A tryptophan marks this binding site, lying on a strand just ahead of three consecutive arginines. It belongs to a DUF4258 domain-containing protein from Cyanophyceae, the target of an 80-residue minibinder. All structures here are predicted, and every effect comes from a model's scoring of the interface, not from experiment.

Target: MRRLGLAKLGFMGILFGINWLSMGQAWGQSIPRIKTGVMYPQVRQELLSRGWILLPNASLLESPRLKPLERYLLNQQGYSELYGCELSGVDLCAFRFQSRKGDVLEISTVHLSVTPDGTILSWTRRRPAK

Starting binder: QEEDEYETPNEYDEEELEIVLKLLREAIKRRQKKNPGKKYRLVVEPGPPTGLPTFEPSPNGKKRVTINVGDYRVDIEEIQ

The two are predicted to dock like this:
Amino acid sequence: MRRLGLAKLGFMGILFGINWLSMGQAWGQSIPRIKTGVMYPQVRQELLSRGWILLPNASLLESPRLKPLERYLLNQQGYSELYGCELSGVDLCAFRFQSRKGDVLEISTVHLSVTPDGTILSWTRRRPAK
Amino acid sequence: QEEDEYETPNEYDEEELEIVLKLLREAIKRRQKKNPGKKYRLVVEPGPPTGLPTFEPSPNGKKRVTINVGDYRVDIEEIQ
Repeated sequence: MRRLGLAKLGFMGILFGINWLSMGQAWGQSIPRIKTGVMYPQVRQELLSRGWILLPNASLLESPRLKPLERYLLNQQGYSELYGCELSGVDLCAFRFQSRKGDVLEISTVHLSVTPDGTILSWTRRRPAK
Repeated sequence: QEEDEYETPNEYDEEELEIVLKLLREAIKRRQKKNPGKKYRLVVEPGPPTGLPTFEPSPNGKKRVTINVGDYRVDIEEIQ
């Protein structure tokens, strides 16, 4: 039971009191404290639990020439939020999430042989102009 | 009318930067083992984030990726 004793009118309070307490609404999408070096699957689960929405890259999903790492991440792991993996000579990938307000959160990862699902490097969030 | 705003973790400092660089150097070493003729440069510059990290090839055909780490930008450039 929440400590916020909102003094609603008794009539309406009776009808909706339990519903308000049990059906709380998600109003924001916070970014958890993401440390460099942690595993991407853990961060993915946390972002989803906070209401971030997977942001698929249609161009990548429709590509007939997925790179092997991209195929692994998309088809075996099901990370549809994969934006892509680019070869600056290293296996670096970006994953994108969207908020209901239109923010785009991009997670940057590096993929080593013992951590194929990705190790977090950093993140960047874009907030649209008002 | 304002421009889009960009944010990166404000708690990241030189400790996180060192970890990022260590991971990137390891990834470069692994890549060079598979492709001995390829060479890469890591460049670190202070500055605020100005965009989402790019994964597109440069117009000159050399590959470049930029990552925002706190108040630093880290570029990975293919130079050969």

The binder's first strand pairs with the target strand running from W123 to R127. Its helix crosses target T36, L121 and V90, and a loop lies over the target's sheet near E106. Replaced residues are always the binder's, and the partners they touch are the target's. Each mutant is built on and compared with the reference, the best design so far.

## Mutant 1: the first strand

In E5→T + Y6→K, the original glutamate pairs backbones with R127, and the tyrosine rests against R126. The change is computed to be strongly unfavorable. Neither new residue holds a contact, and binder D4 lets go too. Lysine beside an arginine-rich strand may be repelled, loosening the pairing.

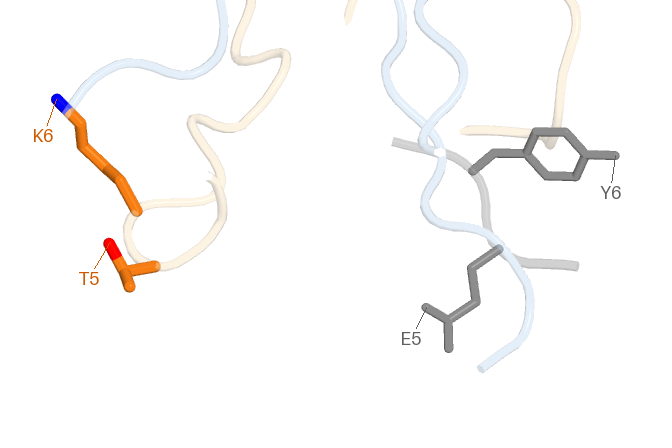
E5→T + Y6→K, with the old binder overlaid on the new pose and no target residue near enough to draw; close-ups show old side chains gray, new ones orange and target residues blue. Here and below, any dashes link polar atoms that lie close in one sampled model; only those that persist from model to model count as bonds in the text.

## Mutant 2: strand and helix

Next comes D4→N + E7→V + V20→I + R31→I. D4 touches R126, P128 and A129, E7 forms salt bridges with R125 and R127, V20 meets L121, and R31 hydrogen-bonds to the G89 backbone. By the score, this mutant is far inferior. Both isoleucines find contacts, but N4 keeps only R126 and V7 only its backbone bond to R125. Removing acids opposite the arginines is a plausible cause.

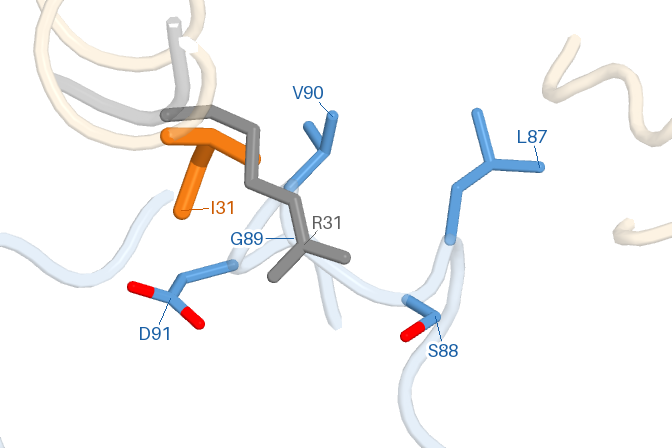
R31→I beside target L87 through D91.

## Mutant 3: positions 5, 8, 52 and 65

Before E5→D + T8→L + L52→Y + V65→Y, E5 and T8 bond to the backbones of R127 and W123, L52 lies on T124 and R126, and V65 touches E86. The set is predicted to destabilize the complex greatly. Y52 reaches R96 and E106, and Y65 bonds to E86 and S88, but the binder moves and both backbone bonds vanish. The new contacts apparently cannot repay the disturbed pairing.

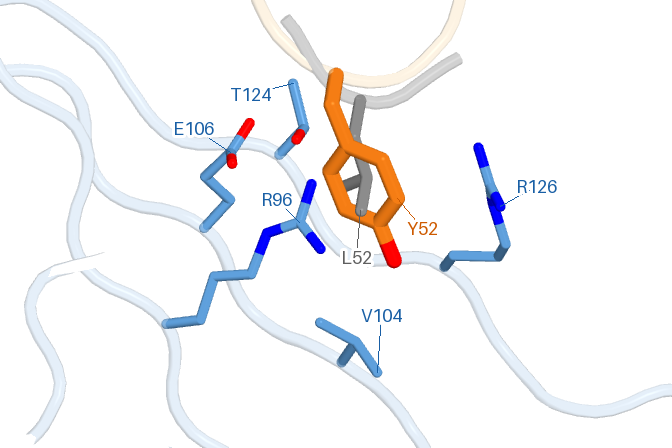
L52→Y among target R96, V104, E106, T124 and R126.

## Mutant 4: two threonines

V20→T + P53→T alters a helix residue touching L121 and a loop residue touching E106 and T124. The pair is computed to be favorable, and both are carried into the new reference. T20 retains L121, while T53 meets A94 and hydrogen-bonds to E106 through both backbone and side chain. Proline has neither an amide hydrogen nor a hydroxyl to offer, which may explain the gain, though neither replacement is tested alone. Binder E16 also takes over from Y12 in bonding to target T36.

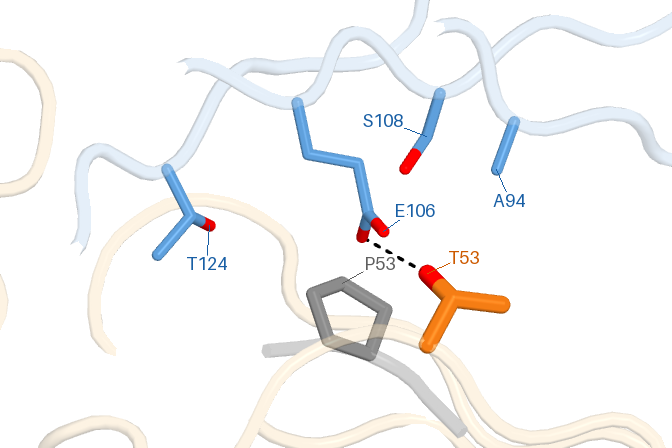
P53→T near target A94, E106, S108 and T124.

## Mutant 5: helix and loop side chains

The replacements are E2→N + L23→N + L52→M + F55→V. E2 grazes A129, L23 contacts L121, L52 sits among R96, V104, E106, T124 and R126, and F55 covers Y83 through E86, C93 and A94. A large destabilization is predicted. V55 reaches only E86, N23 leaves L121, and M52 loses R96. Less nonpolar surface is probably buried.

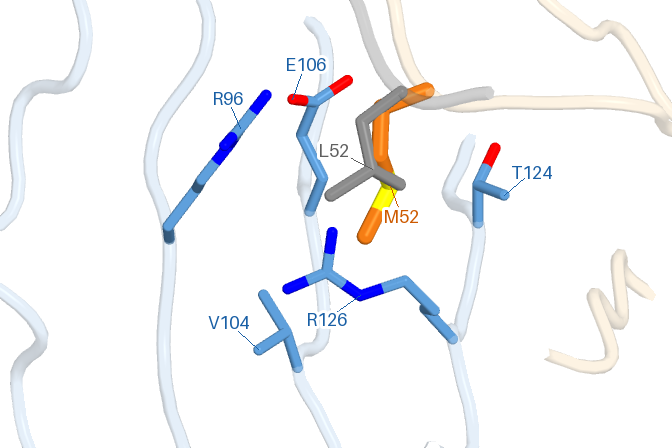
L52→M with target R96, V104, E106, T124 and R126.

## Mutant 6: positions 4 and 31

D4→Y + R31→E removes two salt-bridging residues: D4 pairs with R126, and R31 with D91. The score barely distinguishes this mutant from the reference, which stays. Y4 lies against R126 and P128, binder E3 picks up a backbone bond to A129, and E31 touches G89 and V90. These contacts may offset the lost bridges.

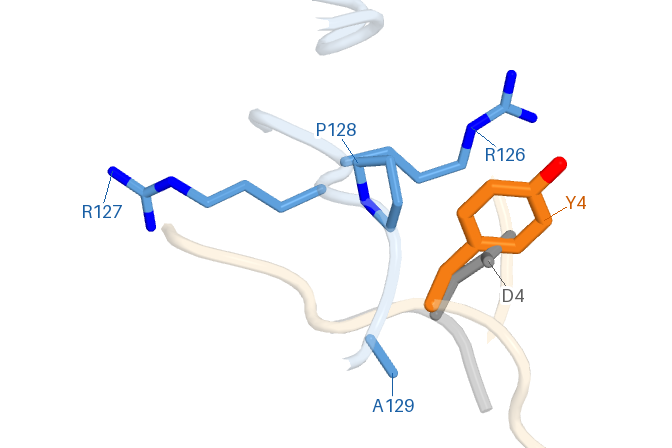
D4→Y beside target R126 through A129.

## Mutant 7: along the helix

In E16→D + I19→L + E26→N + R31→E, the original E16 and I19 both engage T36, E26 brushes L112, and R31 contacts L87, G89 and D91. This combination is predicted to stabilize the complex, and all four replacements join the reference. D16 still bonds to T36 and adds a salt bridge with K35. L19 stays on T36, N26 has no lasting partner, and E31 keeps G89. The shorter acid may suit K35 better, but its contribution is not isolated.

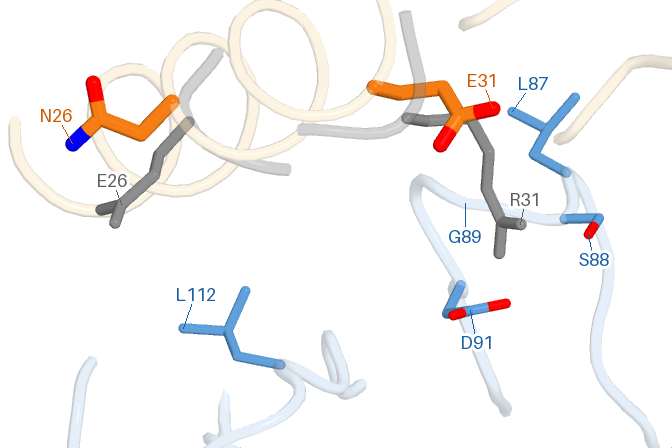
R31→E and E26→N with target L87, S88, G89, D91 and L112.

## Mutant 8: three leucines and a histidine

Consider Q1→L + E3→L + I28→L + L52→H. Q1 and E3 skim the target's tail, I28 touches V90, and L52 occupies its patch between R96 and R126. The result is markedly inferior by the score. Yet L28 keeps V90, and H52 keeps all of leucine's partners while adding a bond to the V104 backbone. The contacts explain little, although binder D16 loses its bond to T36 and binder L24 leaves L92.

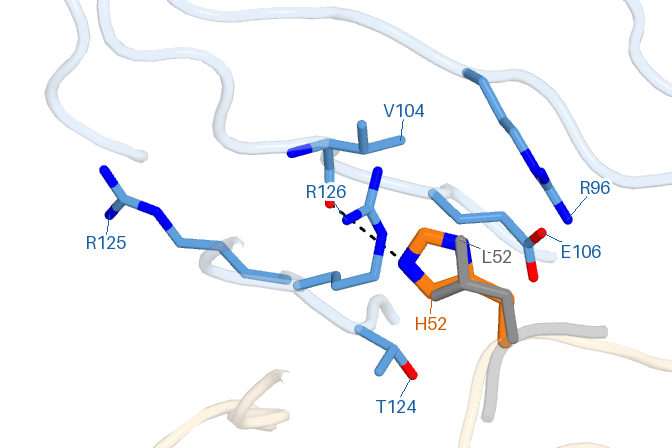
L52→H among target R96, V104, E106 and T124 through R126.

## Mutant 9: positions 6, 9, 52 and 55

Y6→F + P9→S + L52→E + F55→L changes the residues lying on T124 and R126, on W123, on the patch around V104, and on Y83 through E86, respectively. It is computed to be highly unfavorable. F6, S9 and L55 preserve their partners, whereas E52 disengages. Despite the nearby arginines, an acid seems unsuited here, perhaps because target E106 repels it.

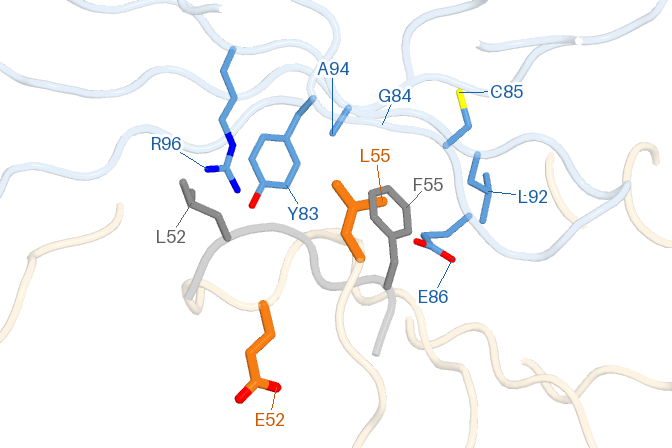
F55→L and L52→E with target Y83 through E86, L92, A94 and R96.

## Mutant 10: nonpolar replacements

With L24→W + R30→V + E31→I + L52→F, the starting contacts are L24 with L92, R30 faintly with L112, E31 with G89, and L52 with its usual patch. The prediction is a sharply destabilized complex. W24 adds L121, V30 brushes G89, I31 moves to V90, and F52 keeps leucine's partners. Binder E7 loses W123 and binder I28 loses V90, so the larger rings may disturb the fit elsewhere.

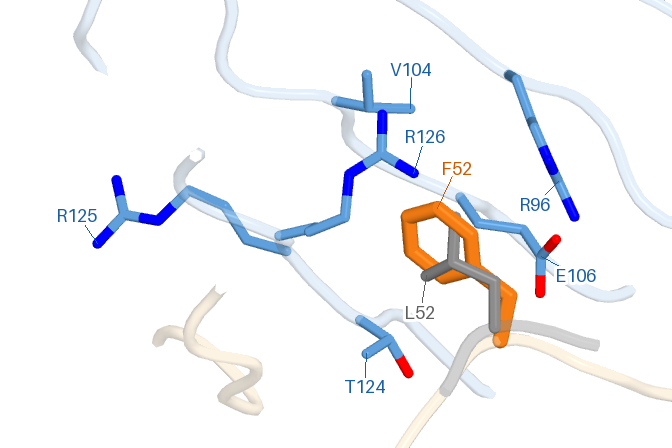
L52→F against target R96, V104, E106 and T124 through R126.

## Mutant 11: around the tryptophan

In T8→I + Y12→H + R30→V + K63→Y, T8 and R30 start with marginal contacts to W123 and L112, while Y12 touches S122 and K63 touches E86. The mutant is inferior by the score. I8 meets R125 and H12 bonds to the W123 backbone, but the binder settles differently, and its D4 releases R126 and A129. Gains near the tryptophan seem to cost contacts farther along the strand.

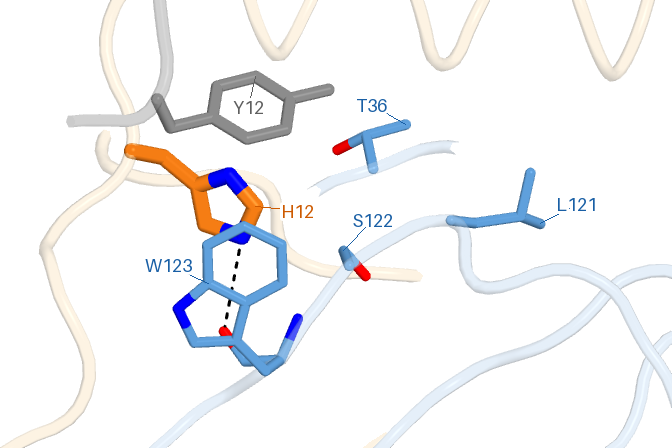
Y12→H near target T36, L121, S122 and W123.

## Mutant 12: positions 3, 4, 24 and 31

Here the change is E3→M + D4→M + L24→R + E31→T. E3 grazes A129, D4 holds R126, P128 and A129, L24 contacts L92, and E31 contacts G89. The computed effect is very unfavorable. M3 bonds to A129 and R24 bridges to E86, but M4 retains only R126, and binder D16 loses its bridge to K35. Stripping three acids from a binder facing basic residues may contribute.

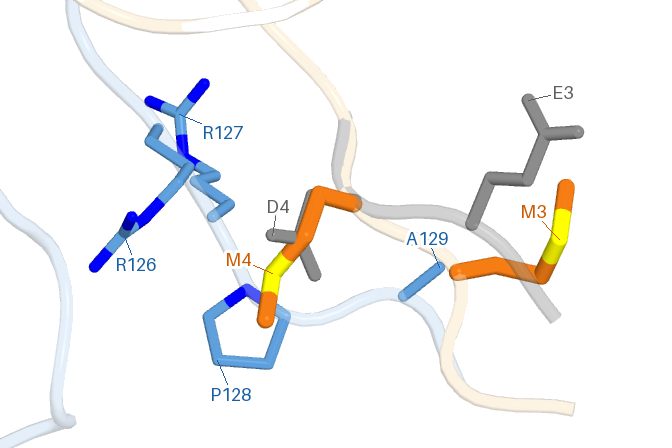
D4→M and E3→M beside target R126 through A129.

## Mutant 13: positions 4 and 8

D4→Y + T8→S pairs a replacement of the aspartate bridging to R126 with one of the threonine grazing W123. It is computed to be roughly neutral and is not kept. Y4 again covers R126 and P128, binder E3 bonds to A129, and S8 remains peripheral. The ring appears to compensate for the missing charge.

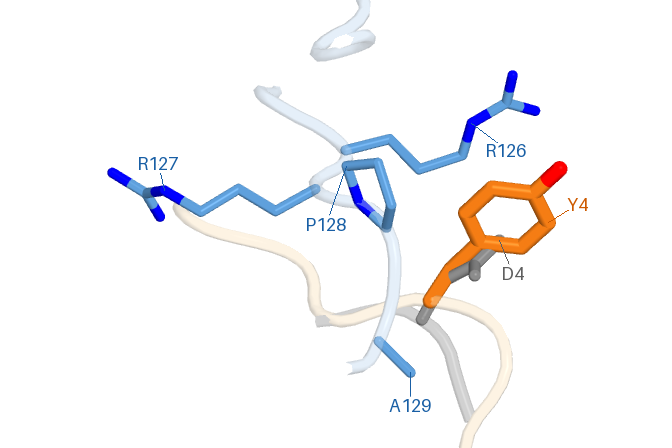
D4→Y alongside target R126 through A129.

## Mutant 14: loops and the last strand

Before P9→T + K38→R + K63→Q + I76→Q, P9 rests on W123, K38 bonds to the S88 backbone, K63 touches E86, and I76 meets L87 and L92. The model predicts severe destabilization. The binder is repositioned: T9 leaves W123, R38 detaches, and Q76 turns to G89 and V90. Glutamine probably suits the two target leucines poorly, though losing proline's rigidity could also matter.

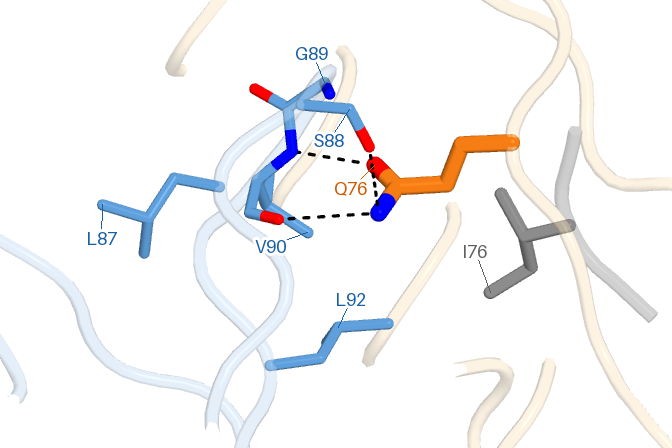
I76→Q near target L87 through V90 and L92.

## Mutant 15: four glutamates

E2→L + E7→R + E11→D + E78→L involves two marginal residues, E2 and E78, along with E11, which touches R33, and E7, which bridges to R125 and R127. Together they are computed to be unfavorable. R7 only brushes R125, D11 leaves R33, and binder D4 loses its hold on R126 and A129. Repulsion between arginines is the likely reason.

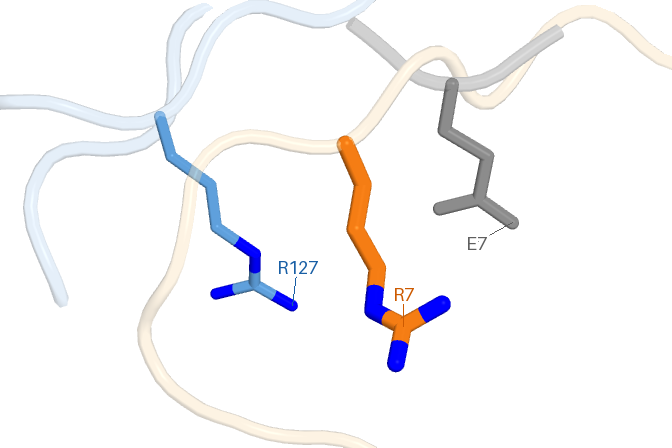
E7→R with target R127, the old binder overlaid on the new pose.

## Mutant 16: positions 3, 4, 7 and 19

In E3→R + D4→E + E7→K + L19→W, the three original acids line the target from W123 to A129, and L19 touches T36. The score ranks the mutant as inferior. W19 keeps T36, but R3 and E4 only graze R127, K7 detaches, and binder E5 loses its backbone pairing. Positive charge again seems to peel this strand away.

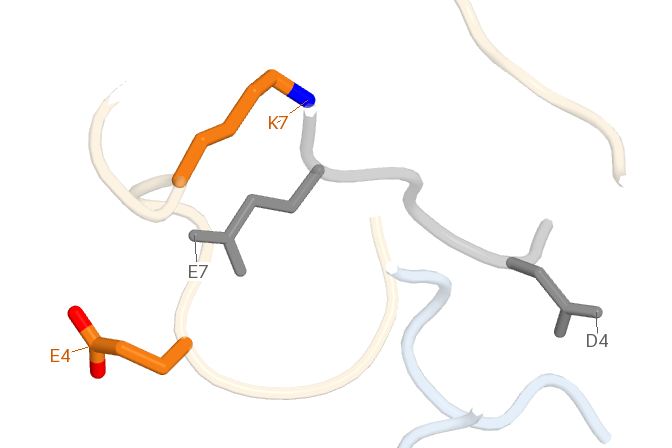
D4→E and E7→K, with the old binder overlaid on the new pose and no target residue near enough to draw.

## Mutant 17: positions 4 and 76

D4→Y + I76→V replaces the salt-bridge partner of R126 and shortens the side chain against L87 and L92. Predicted stability is essentially unchanged, so the reference stands. Y4 lies on R126 and P128, and V76 keeps both leucines. A smaller nonpolar residue appears sufficient there.

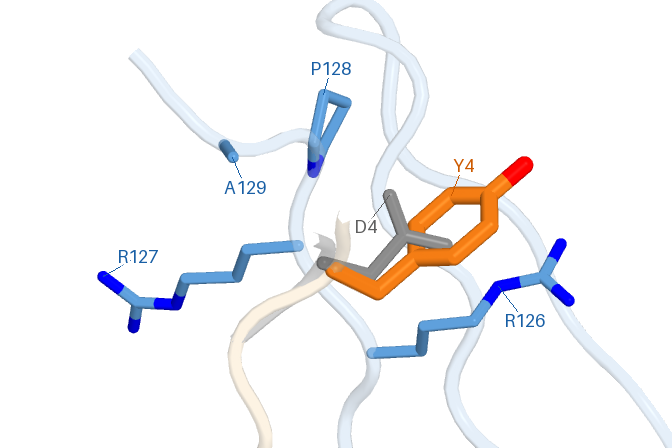
D4→Y next to target R126 through A129.

## What the target asks of a binder

The best design is mutant 7, carrying E16→D + I19→L + V20→T + E26→N + R31→E + P53→T. It is far superior to the start by the score, and its interface is confidently predicted.

Final binder: QEEDEYETPNEYDEEDLELTLKLLRNAIKREQKKNPGKKYRLVVEPGPPTGLTTFEPSPNGKKRVTINVGDYRVDIEEIQ

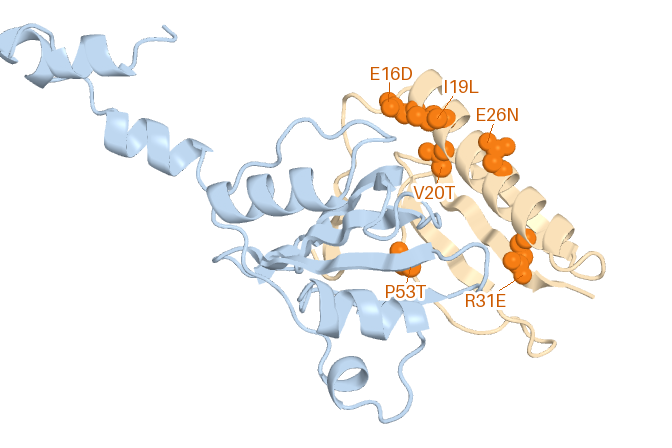
The final complex, with the target pale blue, the binder pale orange and side chains that differ from the start as orange spheres.

Because replacements come in groups, preferences at single positions are inferences. The predictions favor an acidic binder strand paired with the target's arginine-rich strand, with glutamate at 7, the backbone bond at 5 intact, and tyrosine at 6. Position 4 accepts aspartate or tyrosine, both of which reach target R126 and P128.

On the helix, they favor D16 facing target K35 and T36, with T20 against L121 and L24 against L92. In the loop, they favor T53 donating hydrogen bonds to target E106, F55 covering Y83 through E86, and leucine at 52, where every alternative belongs to a far inferior mutant. Position 76 suits isoleucine or valine against target L87 and L92.

The predictions argue against positive charge on the first strand, a polar residue at 76, a side chain as small as valine at 55, and new contacts gained at the expense of the strand pairing.